# Designing a minibinder for a cytochrome c domain-containing protein

The target is a cytochrome c domain-containing protein from a Myxococcales bacterium.

Target sequence: MTSRSWWLAAVAASVAACSGDDGGTAADAGPPDARIVNGCPALEEPQAAPGDAIDGDTYVTFAMGFFSQHCIRCHSSTLAGADRNGAPAGYNWDVEATMRMHLAEIRNAVGVANFMPFSGPQPTCAERQRLVRWIDADAP

Starting binder: SEEARRKELKMSIRILIEMLLNNDDVSEDKKEYLKSLDLESLTIEELREKEEEFMEEMKNIIKNR

The predicted pose of the binder on its target:
């Protein structure tokens, strides 16, 4: 007994099907109908090589502030219960060691799927890319 | 690639499911559905639809607080 039919109730109102473009210009450079969430494109490709210092960013100089501004209002060890808005126990980005254990999930939620943060001020697309570059550079 | 895209979609959905499961506002029936969902059986289009659906559900939960 599966609920898979509800699955297909998603709105498929896009009539932009069949642009007739064999080169796949619009949405094909990455995902064609690119997951634009919070106005930002999905950063599926690496944004830096491990060890890069292109921005000169470190946890102390950049990432800590990013997490403080955008993440710890839900992802804080000082929050409990409903105040965490569903953030799993232990997903506390105010704790460096714990945050570093979840970099792939953070990268995905903030830079690929772009669904974080769910509320409050949003990072700009450039800020999302900068965080992803920091992660891809091995999070110095 | 389609393989990488599929992996990233599943990662997003698993995160969203965990968040929904951790929310008292989500009904027990919905939680059982989420636990039973087999992501390996879904097409990329179905995965994208689920990702969008669960993103919207979390947005609504947070917005209504």

None of these binders has been made or assayed, so every structure and binding effect here is a prediction.

## The two contact helices and the C-terminus

The first mutant carries the binder substitutions E8→I, L42→M and M58→L, and is predicted to be harmless, about level with the starting design. In helix 1, isoleucine removes a negative charge near target E44, keeps the contact with target V112 and adds packing against target E45 and P46. Loop position 42 has no steady contact either way, and in helix 3 leucine meets target F118 as methionine does. The starting design remains the baseline, which changes only when a mutant improves on it.

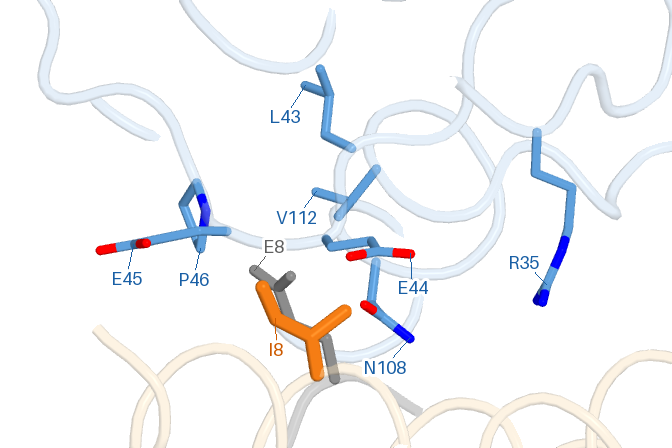
E8→I near target E44, E45, P46 and V112, with the old side chain gray, the new one orange and target residues blue. Throughout, dashed lines are the polar contacts of just the one model drawn; only those that persist from model to model count as bonds in the text.

R65→K, at the binder's C-terminus, is also predicted to be harmless. Arginine hydrogen-bonds to target N85 and the backbone of target A82, while lysine keeps only the bond to N85. The A82 bond therefore seems dispensable.

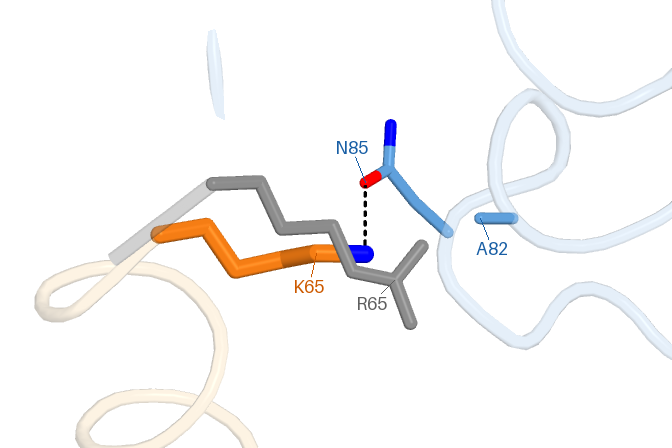
R65→K beside target A82 and N85.

For I15→H in helix 1, the prediction is essentially no change. Isoleucine lies against target E105 and F115, whereas histidine keeps F115 and trades E105 for target P88 and Y91. The new ring contacts may simply offset what is lost.

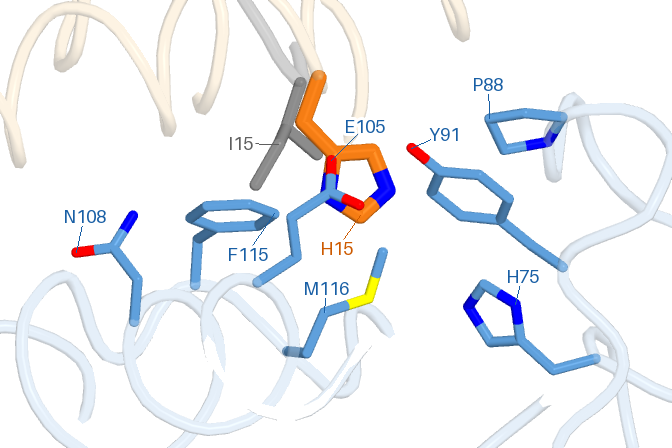
I15→H among target P88, Y91, E105 and F115.

Together, S12→H, M19→Q and E51→K are predicted to be very harmful. In the baseline, binder S12 hydrogen-bonds to target N108, binder M19 nestles against target G86, M116 and F118, and binder E51 in helix 3 forms a salt bridge with target R35. The mutant cannot be placed reliably on the target. Bulk at 12, a polar amide at 19 and a reversed charge at 51 are all plausible causes.

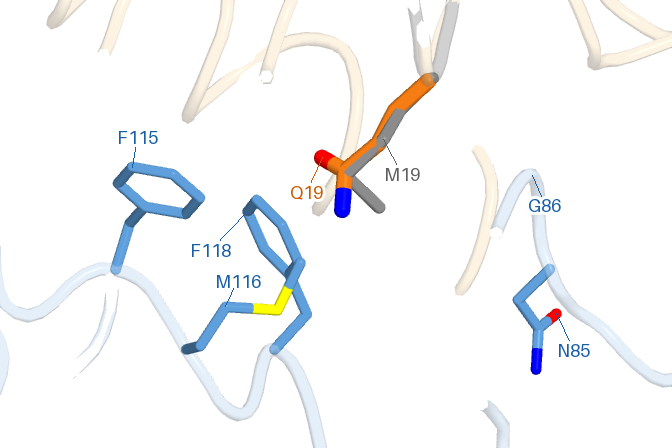
M19→Q laid onto the baseline pose, near target G86, M116 and F118.

E46→Y, in helix 3, is predicted to be helpful and enters the baseline. Neither glutamate nor tyrosine touches the target steadily here, and elsewhere binder R65 loses its bond to the backbone of target A82. The contacts do not explain the gain.

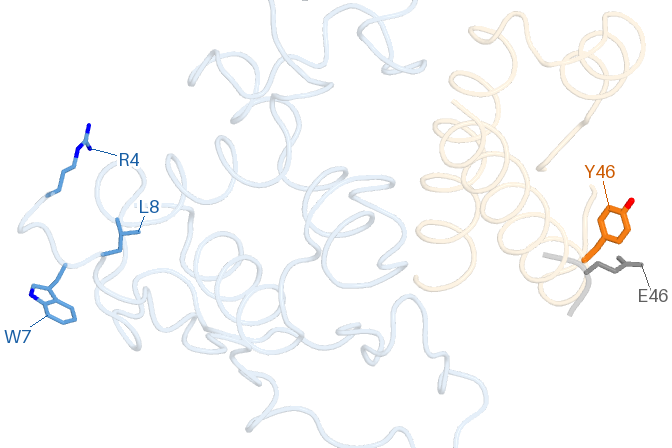
E46→Y shown with target R4, W7 and L8.

## Helix 1 and the surface around target N108

Combining M11→R, E18→Q and R65→I is predicted to be strongly harmful. Beforehand, binder M11 rests on target E105 and N108, binder E18 leans on target P88, and binder R65 hydrogen-bonds to target N85. An isoleucine side chain cannot make that bond, and arginine brings charge to a packing position. With no dependable model of the mutant complex, however, the blame cannot be assigned.

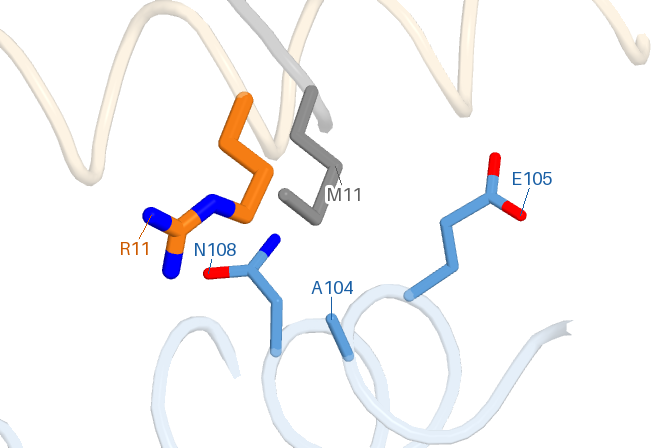
M11→R near target A104, E105 and N108.

The helix 1 substitutions R5→A, L9→P and I15→T are predicted to do great harm. They replace a salt bridge to target D33, a glancing contact with target R35, and packing against target E105 and F115, respectively, and the binder's placement becomes uncertain. Proline is a natural suspect because it interrupts a helix's backbone hydrogen bonds, but the lost charge at 5 and the more polar side chain at 15 could also matter.

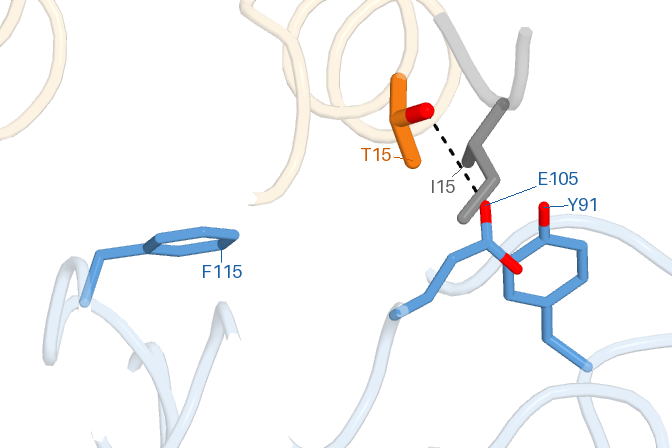
I15→T near target Y91, E105 and F115.

On its own, E8→N is predicted to be helpful. Glutamate puts a negative charge beside target E44, whereas neutral asparagine hydrogen-bonds to that residue's backbone. Position 8 keeps its backbone hydrogen bond to target N108 and now packs against it too, while binder E52 comes to rest on target R35.

Isoleucine also removes the charge in the first mutant, without a net gain. The new hydrogen bond may thus matter beyond the relief of repulsion, although that mutant's other substitutions blur the comparison. N8 joins Y46 in the baseline.

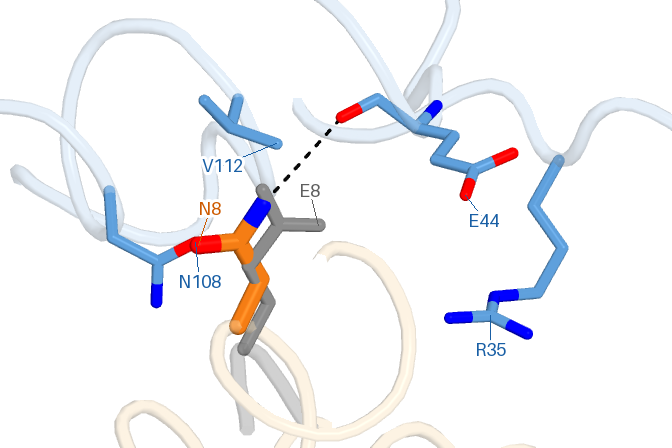
E8→N among target R35, E44, N108 and V112.

A mutant with S12→V, E18→I and I62→Q is predicted to be very harmful. Valine still touches target F115 but lacks the hydroxyl that bonds to target N108. Position 18 stays on target P88, and Q62 in helix 3 keeps the contacts with target N85 and F118 while adding a hydrogen bond to target S119. The binder shifts, and its N8 also loses hold of target N108. Disruption around N108 is a reasonable explanation, though no substitution is isolated.

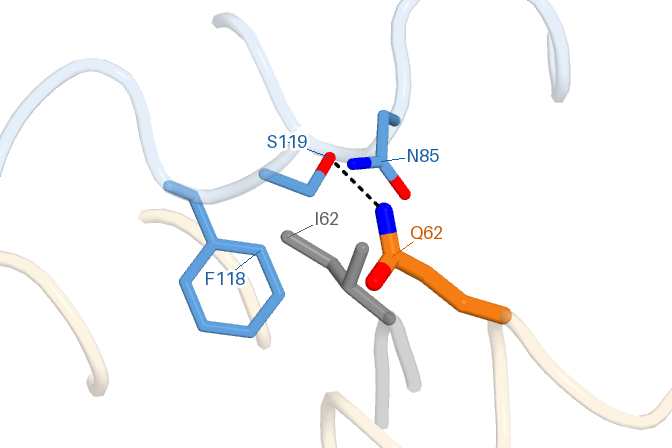
I62→Q beside target N85, F118 and S119.

## The target loops around G86 and R35

The prediction for S1→T, N22→M and E51→A is again strongly harmful. At the binder's N-terminus, a backbone hydrogen bond to target E44 gives way to a faint contact with target E45. In helix 1, N22 packs against target G86 and hydrogen-bonds to its backbone, whereas methionine only lies against target P88. Alanine at 51 gives up the salt bridge to target R35, although binder E52 takes it over.

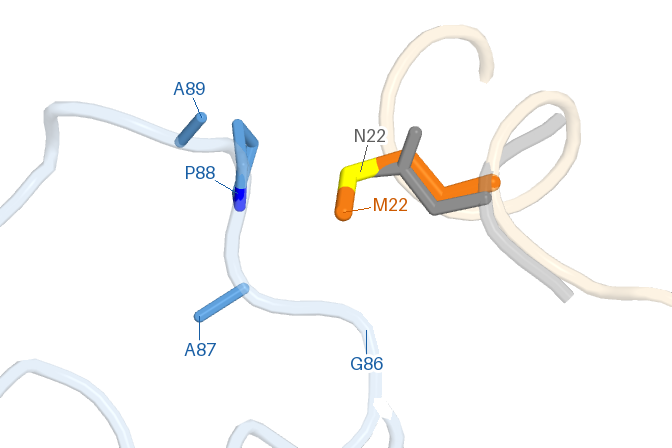
N22→M beside target G86, A87, P88 and A89.

N22→K alone is predicted to be very harmful. Lysine loses both the hydrogen bond and the packing at target G86, and merely grazes target P88 and A89. Methionine and lysine are both long and flexible, and both miss this bond, which suggests that the loop's backbone is best met by a short amide.

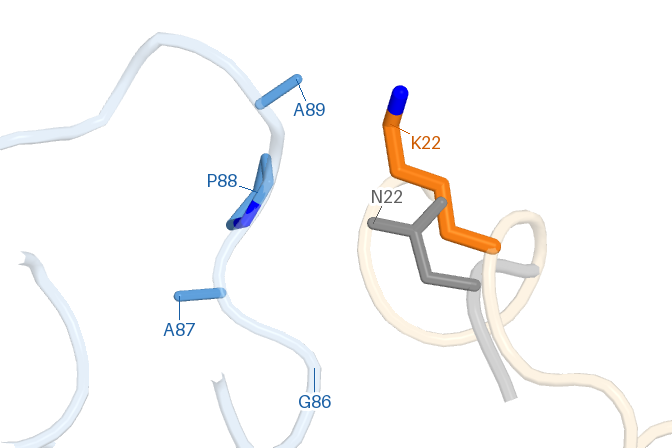
N22→K beside target G86, A87, P88 and A89.

In helix 3, E52→Y is predicted to be harmless but brings no gain, so it is not kept. Tyrosine lies against target R35 as glutamate does, while neighbouring binder E51 loses its salt bridge to that arginine. The ion pair appears to be expendable, at least with tyrosine alongside.

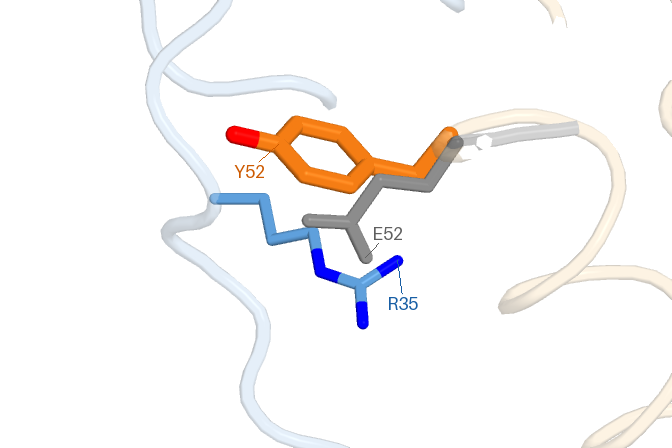
E52→Y next to target R35.

## Around target F115 and F118, and the binder's N-terminus

M55→F, also in helix 3, is predicted to be highly harmful. Phenylalanine retains methionine's contacts with target V37 and F115 and reaches target F118 as well. Elsewhere, however, binder N22 loses its bond to target G86, and binder N8 stops packing against target N108. The rigid ring may disturb the seating of helix 1, so that extra local packing comes at a greater cost farther away.

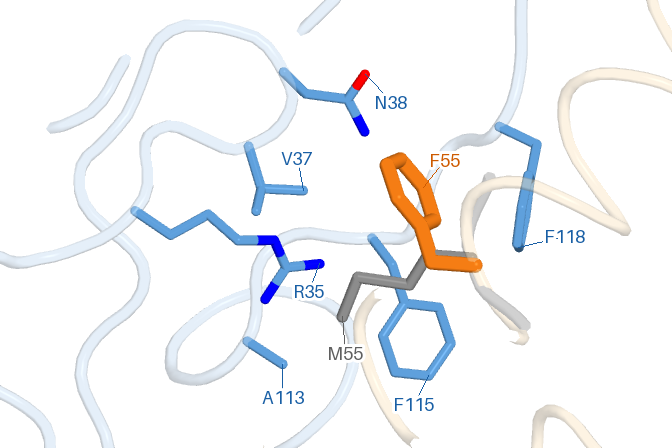
M55→F among target V37, F115 and F118.

Made together, S1→T, R5→Y and N8→G are predicted to be very harmful. In the baseline, each of these positions engages target E44. The backbone hydrogen bond from position 1 now moves to target E45. Tyrosine still touches target E44, but without arginine's salt bridge or backbone hydrogen bond, and glycine keeps only the backbone bond to target N108. The likely cost is the loss of this polar network, perhaps compounded by glycine's low helix propensity.

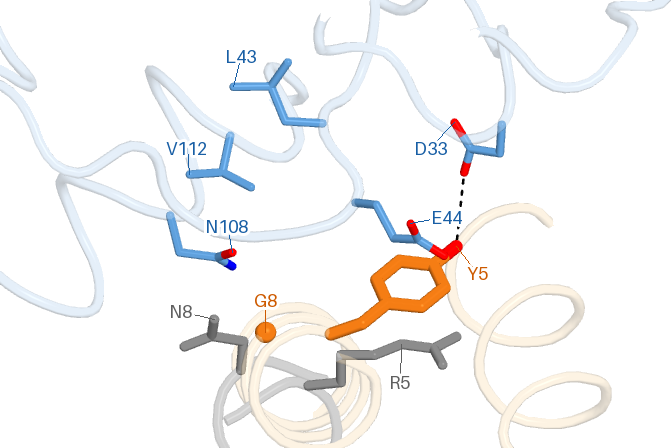
R5→Y and N8→G near target D33, E44 and N108.

Great harm is also predicted for M58→R in helix 3. Arginine preserves the contact with target F118 and adds a hydrogen bond to the backbone of target N85, but the binder moves. Its M19 no longer packs against target G86, and its N22 loses the hydrogen bond there. Since leucine is tolerated at 58 in the first mutant, the position seems to suit a moderately sized nonpolar side chain.

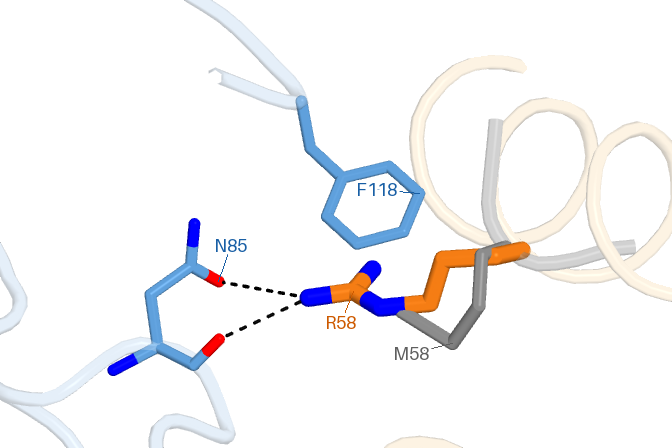
M58→R near target N85 and F118, with the old binder laid onto the new pose.

L16→M, in helix 1, is predicted to be strongly harmful. Both side chains sit against target F115 and F118. Other contacts rearrange modestly: for example, binder N8 packs against target V112 instead of N108, and binder M11 leaves target E105. These changes do not readily explain so large an effect, though branched leucine may fit the rings better than flexible methionine.

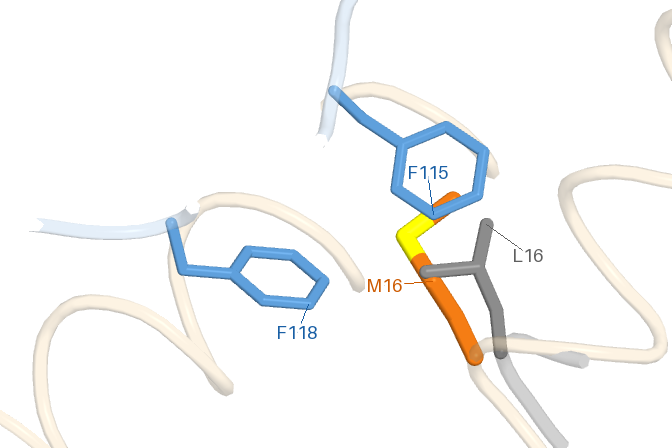
L16→M against target F115 and F118.

The combination of E18→A, M19→H and S27→P is predicted to be helpful, and all three enter the baseline. Histidine keeps methionine's contacts with target G86, M116 and F118 and extends to target A87 and P88. Alanine only brushes target G86 and P88, where glutamate packs against P88, and binder loop position 27 makes no steady contact before or after. Elsewhere, binder N22 gains a hydrogen bond to the backbone of target A87 and binder K59 gains one to target N38, while some packing at target N108 and R35 is lost.

A ring at 19 beside a small residue at 18 may let helix 1 fit the target loop more closely, and proline may stiffen the binder's own loop. The credit belongs to the set, since none is tried alone.

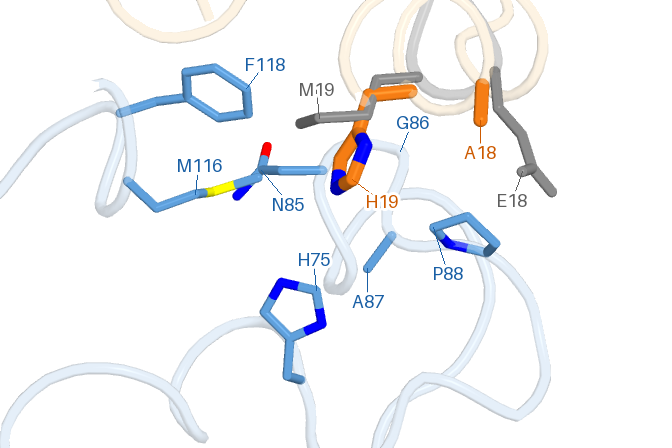
M19→H and E18→A near target G86, A87, P88, M116 and F118.

## The interface as a whole

The best design carries E8→N, E18→A, M19→H, S27→P and E46→Y. It is predicted to be a far better binder than the starting design, and its interface is modelled with confidence.

Final binder: SEEARRKNLKMSIRILIAHLLNNDDVPEDKKEYLKSLDLESLTIEYLREKEEEFMEEMKNIIKNR

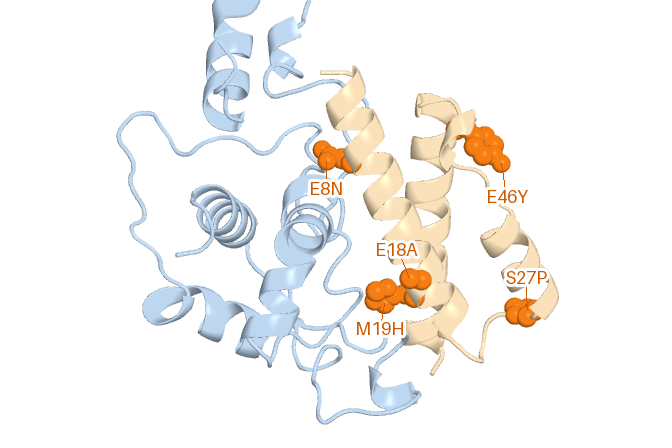
The final complex, with the target pale blue, the binder pale orange and side chains that differ from the start as orange spheres.

The predictions favor a nonpolar centre over target F115 and F118, supplied by binder I15, L16, M55, M58 and I62. Shape appears to matter as much as hydrophobicity. Histidine at 15 and leucine at 58 are tolerated, but methionine at 16, phenylalanine at 55 and arginine at 58 are strongly disfavored.

On either side, they favor short polar side chains that make hydrogen bonds. At one end of helix 1, neutral N8 meets the backbone of target E44, with binder R5 pairing with that residue's charge and binder S12 bonding to target N108. At the other end, N22 holds the backbone of target G86 and A87, next to the binder's H19 and A18. Tyrosine is favored at binder position 46 for reasons the contacts do not reveal, while positions 52 and 65 allow some variation.

The predictions argue against an acidic side chain beside target E44, a long side chain at binder position 22 and, less certainly, proline or glycine within helix 1. They also disfavor gaining a local contact at the expense of the hydrogen bond between binder N22 and target G86.